# Mutating a minibinder against a Dictyoglomus HepT-like protein

The target was a HepT-like domain-containing protein from Dictyoglomus, possibly just one domain of it.

Target sequence: MEKFLALVSRIKYEISELQIVVKRVHKAWNLFKESGDPIYIDSVALNLHNFYSGVERIFELVAEDIDDLKPKSSQWHKDLLKQMSLEIPNVRPAVISLELREVLDEYRAFRHLVRNVYSYQLNTDKMRNLIENLDKVYYKLVEELDVFCKFLEG

Its binding site combined a helical surface, rich in charged side chains, with loops, including the stretch from Asn116 to Gln121. The binder, 93 residues long, met this site mainly through its first two helices.

Starting binder: SSPASAATMRRIETVIDEIDALSARHEELENTKHPPHELSARIMIALFEAKGLVREFKEHGDRMTEAELQEILRRLRAVRARMRRLVGEAAAQ

Predicted starting complex, target first:
């Protein structure tokens, strides 16, 4: 469908931007491991925040352009993620699997945590887990979005 | 620490609280108005600059000179000003 070709192009663009963020997470993490300097741990946290924000941007495009329903409650970040894991009958299949939704929810929750200015002492063990799984999460997302984009293309 | 340093430390604490309130207001705006992602990204960059300054102050502030405390205060005030402007732009969406 020609209506969704622009959406598919935009999703693919956002995926390429996410890869850049993933590389920045690993670069900052390696620099932190080498030096112990907390400025690098802050860079990791910001880039993990940016990773989920980029994922959410993709989901917002689908919610607006296909579902014509974007969550508006105070829990809209969590509601949007849930919406992407659900089929909408006669409209679209699920955008992501339940397995991917559960893993992405950890990145959403971390993004929420870092918004507090007093959360300057970040849990490196929690962050290590997010970082170590990040490549797998990114490639799983790309794989599932590719399937979804093929649906959009007909 | 000196009475002047104690006063400066209280001013720093006040600015930190105001920055936290700006972050909370930005989150509220995201939930209600969905401001442009570029604007939200700029707000988060400013917030993370503040978090670095807060870490320095909370971990070392009792050993800082008055000049060092004034520099922390100056930088936090600059971040607050930037966040006020950006959050104001987000509210106007």
């Amino acid at each position: 469908m020609e209506k969704f070709l622009a959406l598919v192009s935009r999703i693919k663009y956002e995926i390429s931007e996410l890869q850049i963020v993933v590389k920045r997470v690993h670069k900052a993490w390696n620099l932190f491991k080498e030096s112990g300097d907390p400025i690098y741990i802050d860079s990791v946290a910001l880039n993990l925040h940016n990773f989920y924000s980029g994922v959410e941007r993709i989901f917002e495009l689908v919610a607006e352009d296909i579902d014509d329903l974007k969550p508006k409650s105070s829990q809209w970040h969590k509601d949007l993620l849930k919406q992407m894991s659900l089929e909408i009958p006669n409209v679209r299949p699920a955008v992501i699997s339940l397995e991917l939704r559960e893993v992405l929810d950890e990145y959403r929750a971390f993004r929420h945590l870092v918004r507090n200015v007093y959360s300057y002492q970040l849990n490196t063990d929690k962050m290590r887990n997010l970082i170590e799984n990040l490549d797998k999460v990114y490639y799983k997302l790309v794989e599932e979005l590719d399937v979804f984009c093929k649906f959009l293309e007909g | 620490s000196s009475p002047a340093s104690a006063a400066t430390m209280r001013r720093i604490e006040t600015v930190i609280d105001e920055i936290d309130a700006l972050s909370a207001r930005h989150e509220e705006l995201e939930n209600t108005k969905h401001p442009p992602h570029e604007l939200s990204a700029r707000i988060m960059i400013a917030l993370f600059e503040a978090k670095g300054l807060v870490r320095e102050f909370k971990e070392h502030g009792d050993r800082m000179t008055e000049a060092e405390l004034q520099e922390i205060l100056r930088r936090l005030r600059a971040v607050r000003a930037r966040m006020r402007r950006l959050v104001g732009e987000a509210a106007a969406q």

All complexes described here were modeled, and every outcome is a prediction rather than a measurement. A script chose the mutations, all in the binder, and applied each to the current lead, initially the starting design.

## 1. S23D

Binder Ser23, in helix 1, hydrogen-bonded with target Arg115, partly through backbone atoms. Aspartate scored below it in the prediction. Asp23 formed a salt bridge to Arg115, but the original hydrogen bonds disappeared, suggesting that the charge pair did not make up for serine's close fit.

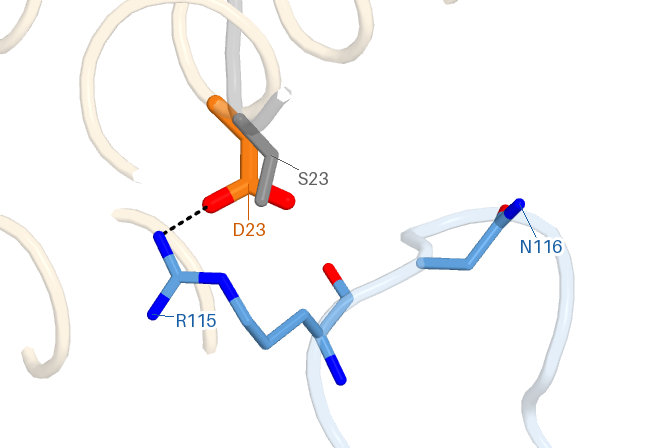
S23D beside target Arg115 and Asn116, with the old side chain in gray, the new one in orange and target residues in blue. In every panel, a dashed line is a polar contact in that particular model; the text follows the consensus of the predictions, so the two can differ.

## 2. I16E

Ile16, earlier in the binder's first helix, lay against target Tyr118. Glutamate was predicted to be severely damaging. It hydrogen-bonded to the tyrosine, but binder Asp17 lost its own bond there and binder Asp20 let go of target Val117. Replacing a nonpolar contact with another acid probably unsettled this patch.

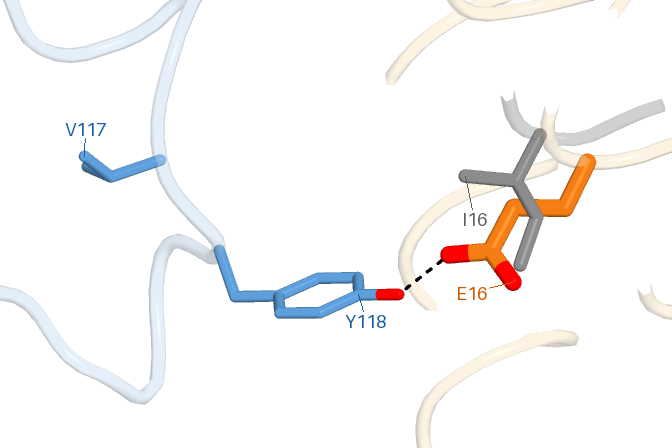
I16E with target Val117 and Tyr118.

## 3. D20V

Binder Asp20, in helix 1, hydrogen-bonded to the backbone of target Val117 and touched both Val117 and Tyr118. The valine variant came out behind in the prediction. Only the contact with Val117 remained; the branched side chain may have fitted awkwardly against the loop.

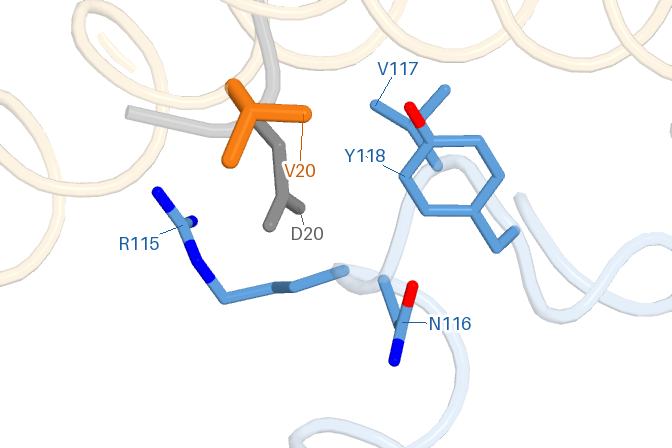
D20V with target residues Arg115 to Tyr118.

## 4. D20A

The same aspartate, with its backbone hydrogen bond and contacts to target Val117 and Tyr118, was next cut back to alanine. This was predicted to be tolerated, leaving the lead unchanged. Ala20 only grazed those residues, while binder His34 gained a hydrogen bond to target Lys70. Aspartate's bond thus seemed dispensable, pointing to shape as valine's problem.

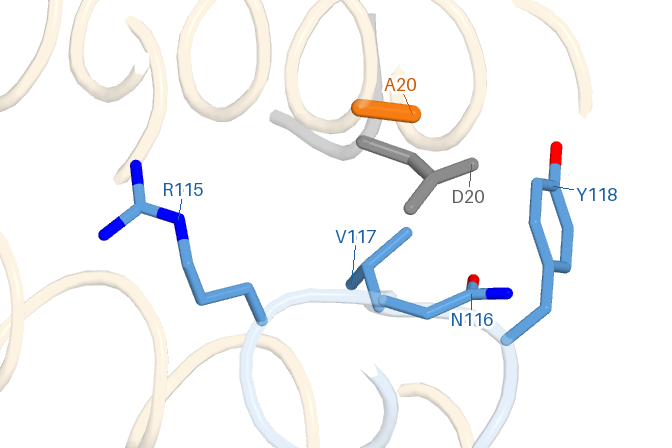
D20A with target residues Arg115 to Tyr118.

## 5. F48L

Phe48, in the binder's second helix, rested against target Asp42, Ala45, Leu46 and Val114. Leucine was predicted to be advantageous, and this variant became the current lead. Leu48 touched only Leu46, but binder Ile16 now reached target Val117, and binder Glu27 reached target His77. A smaller hydrophobe may have let both helices settle better.

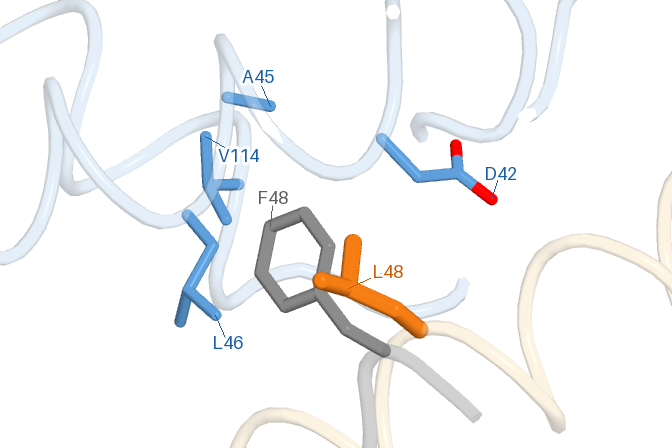
F48L among target Asp42, Ala45, Leu46 and Val114.

## 6. K51Y

Binder Lys51, in helix 2, hydrogen-bonded to the backbone of target Leu113, Val114, Asn116 and Ser119, and lay along Val114 and Val117. Tyrosine was predicted to weaken binding greatly. The model could not place this variant reliably, so its contacts were unknown. Lysine's ammonium group suits a cluster of backbone carbonyls, an interaction tyrosine presumably could not reproduce.

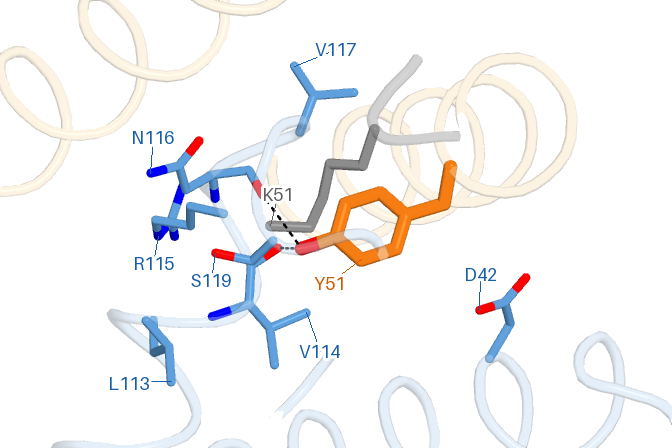
K51Y with target Asp42, Leu113 to Val117, and Ser119.

## 7. E30Y

Glu30, in the binder's first helix, formed a salt bridge with target Arg115. The tyrosine variant scored far below the current lead. Its ring lay against target Ser53 and Arg57, while binder Ser23 and His26 each lost a hydrogen bond to Arg115. The bulky ring probably disturbed the wider network around that arginine.

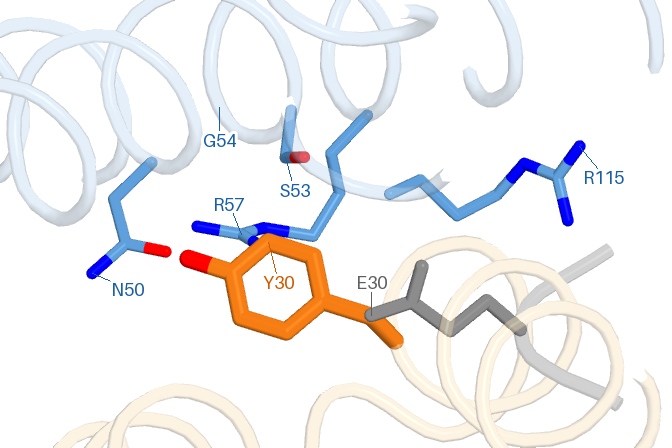
E30Y near target Ser53, Arg57 and Arg115.

## 8. K51I

Isoleucine replaced binder Lys51, which had bonded to the target backbone where a helix gave way to the loop. The variant came out far behind in the prediction. Ile51 touched target Val117 and Tyr120 but had no side-chain donor, and nonpolar contact apparently could not compensate.

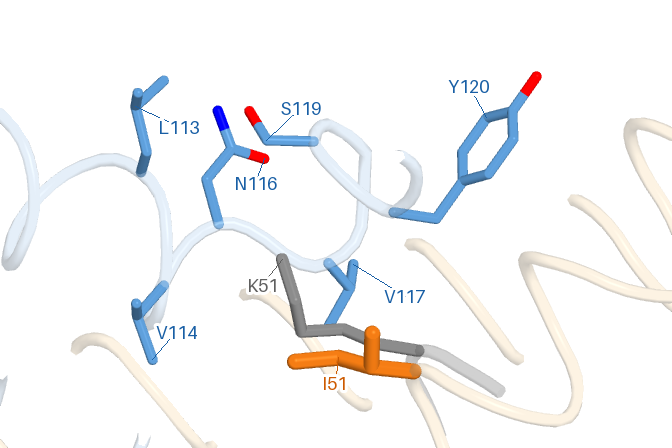
K51I with target Leu113, Val114, Asn116, Val117, Ser119 and Tyr120.

## 9. L48S

Binder Leu48 sat against target Leu46. Shrinking it to serine was predicted to be damaging. Ser48 lost Leu46 and merely brushed target Asp42, although binder Arg55 gained a salt bridge to that aspartate. Taken with phenylalanine, this suggested that a medium-sized hydrophobe suited the position best.

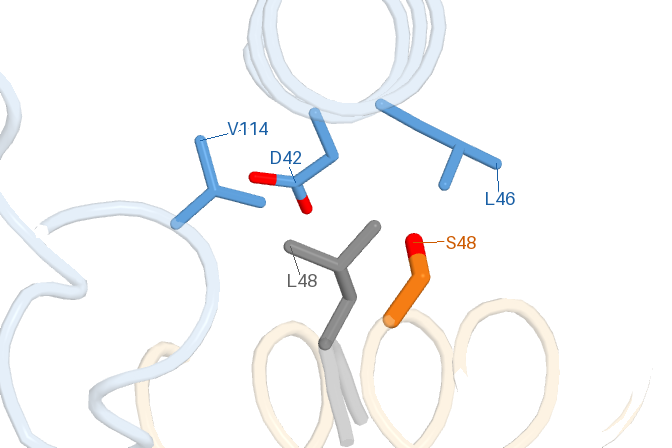
L48S with target Asp42, Leu46 and Val114.

## 10. E27N

Binder Glu27, in helix 1, hydrogen-bonded to target His77 and paired its charge with target Arg115. Asparagine scored below glutamate. It offered a hydrogen bond to Arg115 but lost the salt bridge and His77, and binder Ser23 and His26 also lost bonds to the arginine. The missing negative charge was the likely cause.

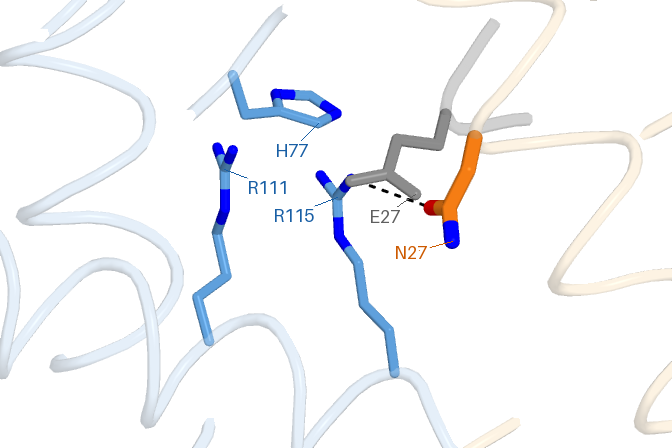
E27N with target His77, Arg111 and Arg115.

## 11. K51Q

Glutamine was tried in place of binder Lys51, the donor to the backbone of target Leu113, Val114, Asn116 and Ser119. The prediction put it far behind. Gln51 still bonded to Val114 and Asn116 but missed Leu113 and Ser119, and contacts shifted along helix 1. A shorter, neutral donor seemed a poor substitute for the ammonium group.

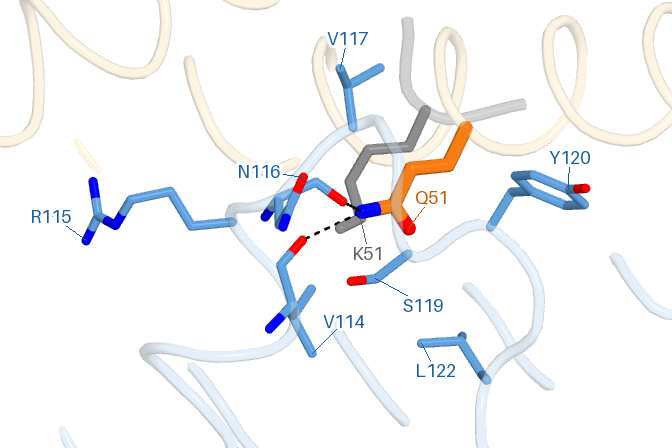
K51Q with target Val114 to Val117, Ser119, Tyr120 and Leu122.

## 12. K51V

Binder Lys51, which ran past target Val114 and Val117 to reach the backbone, was changed to valine. This was predicted to be highly damaging. Like isoleucine, Val51 touched only target Val117 and Tyr120, and binder Leu47 lost Val117 as well. The absent backbone bonds again offered the simplest explanation.

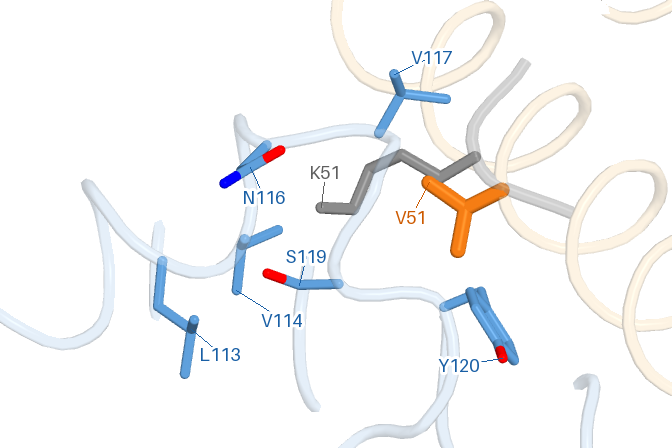
K51V with target Leu113, Val114, Asn116, Val117, Ser119 and Tyr120.

## 13. E27D

Binder Glu27, which contacted target His77 and Arg115, was shortened to aspartate. The change was predicted to strengthen binding and joined F48L in the current lead. Asp27 kept both partners and added a salt bridge to target Arg111, although binder Glu30 lost its bridge to Arg115. Asparagine is similar in size, so the gain probably came from better placement of the charge.

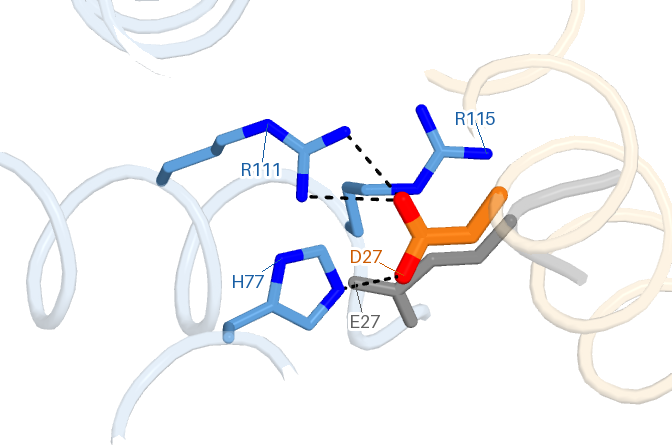
E27D with target His77, Arg111 and Arg115.

## 14. E59D

Glu59, late in the binder's second helix, touched target Tyr120 and hydrogen-bonded to target Gln121. Aspartate came out behind in the prediction. It kept the bond to Gln121 but lost Tyr120, suggesting that glutamate's extra methylene was needed to reach the ring.

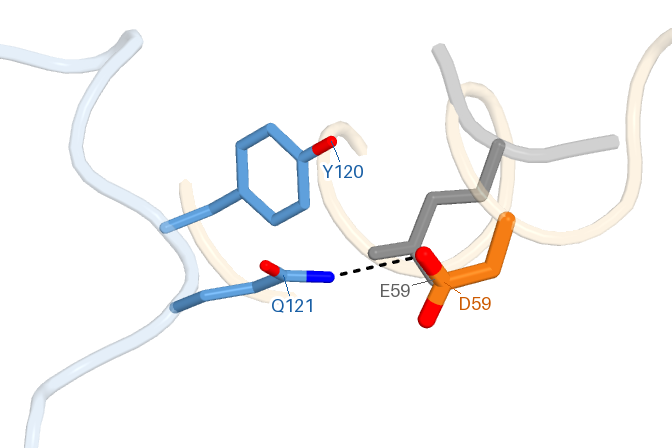
E59D with target Tyr120 and Gln121.

## 15. K51Y

This mutation was repeated in the lead that now carried E27D, where binder Lys51 retained its backbone bonds and its contact with target Val117. The variant scored far below that lead. Tyr51 bonded to the backbone of target Val114 and Asn116 and touched Val117, Ser119, Tyr120 and Leu122. However, the bonds to Leu113 and Ser119 vanished, as did the bridge from binder Asp27 to target Arg111. Broader contact apparently could not replace a well-placed positive charge.

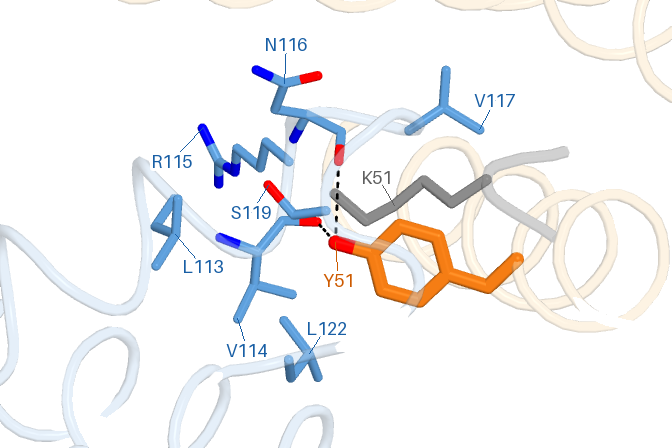
K51Y with target Leu113 to Val117, Ser119 and Leu122.

## 16. I16K

Binder Ile16, still against target Tyr118, was changed to lysine. This was predicted to weaken binding sharply, and no trustworthy arrangement of the complex emerged. Since both charges fared badly here, the position probably needed a nonpolar side chain.

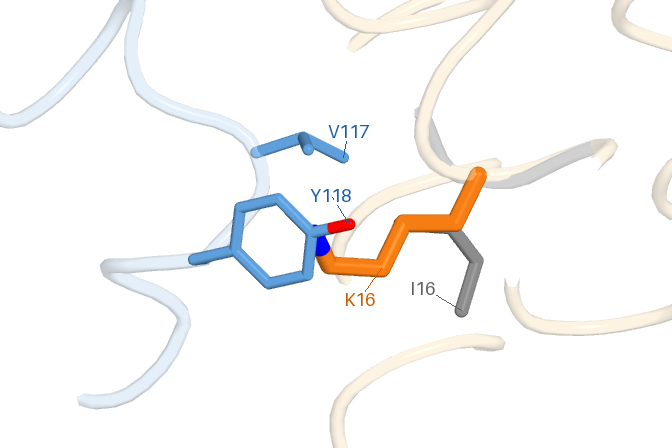
I16K overlaid on the earlier design's pose, with target Val117 and Tyr118.

## 17. H37R

His37, near the start of the binder's second helix, lay against target Arg57. Arginine came out ahead in the prediction and was carried forward. Arg37 kept that contact and formed a salt bridge to target Glu14, which presumably outweighed repulsion from nearby target Arg10 and Arg57.

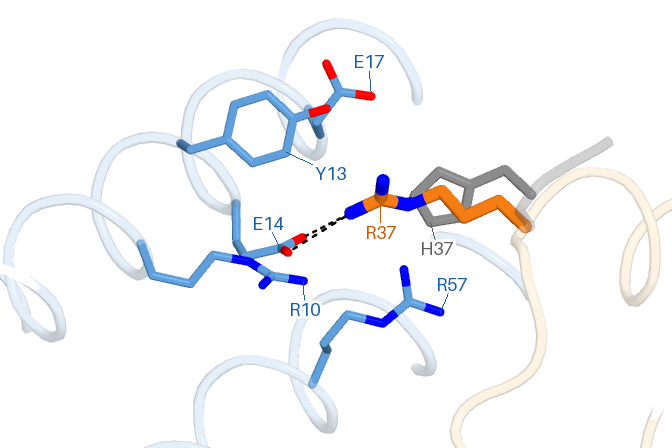
H37R with target Arg10, Tyr13, Glu14, Glu17 and Arg57.

## The final design

The best design combined F48L, E27D and H37R. It scored far above the start, and its interface was modeled with confidence.

Final binder: SSPASAATMRRIETVIDEIDALSARHDELENTKHPPRELSARIMIALLEAKGLVREFKEHGDRMTEAELQEILRRLRAVRARMRRLVGEAAAQ

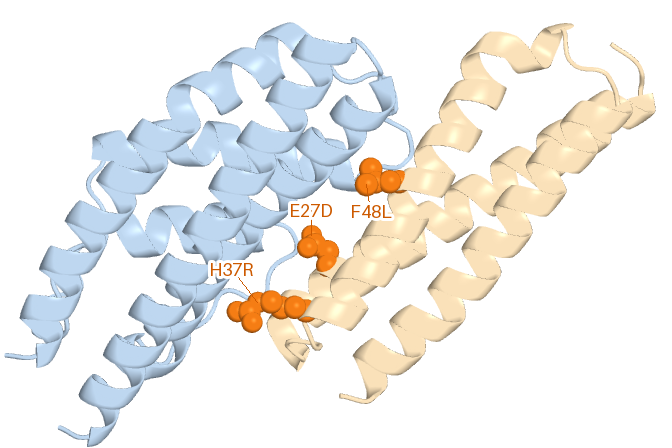
The final complex, with the target pale blue, the binder pale orange and side chains that differ from the start as orange spheres.

## What this target wants

The predictions favored, above all, lysine at binder position 51, bonding to the backbone of target Leu113, Val114, Asn116 and Ser119. Aromatic, branched and neutral polar replacements all scored far lower. They also favored isoleucine over either charge at binder position 16, against target Val117 and Tyr118, and leucine over phenylalanine or serine at 48, against target Leu46.

Around target His77, Arg111 and Arg115, the models preferred a short acid at binder position 27, with serine at 23 and glutamate at 30. Elsewhere they favored arginine at 37, reaching target Glu14, and glutamate at 59, long enough to touch target Tyr120. Position 20 accepted aspartate or alanine, but valine was disfavored.

The predictions argued against bulk at binder position 30, neutralizing 27, and trading existing hydrogen bonds to target Arg115 for an extra charge pair. New contacts alone were a poor guide: the favored changes largely preserved the network around that arginine and the loop that follows it.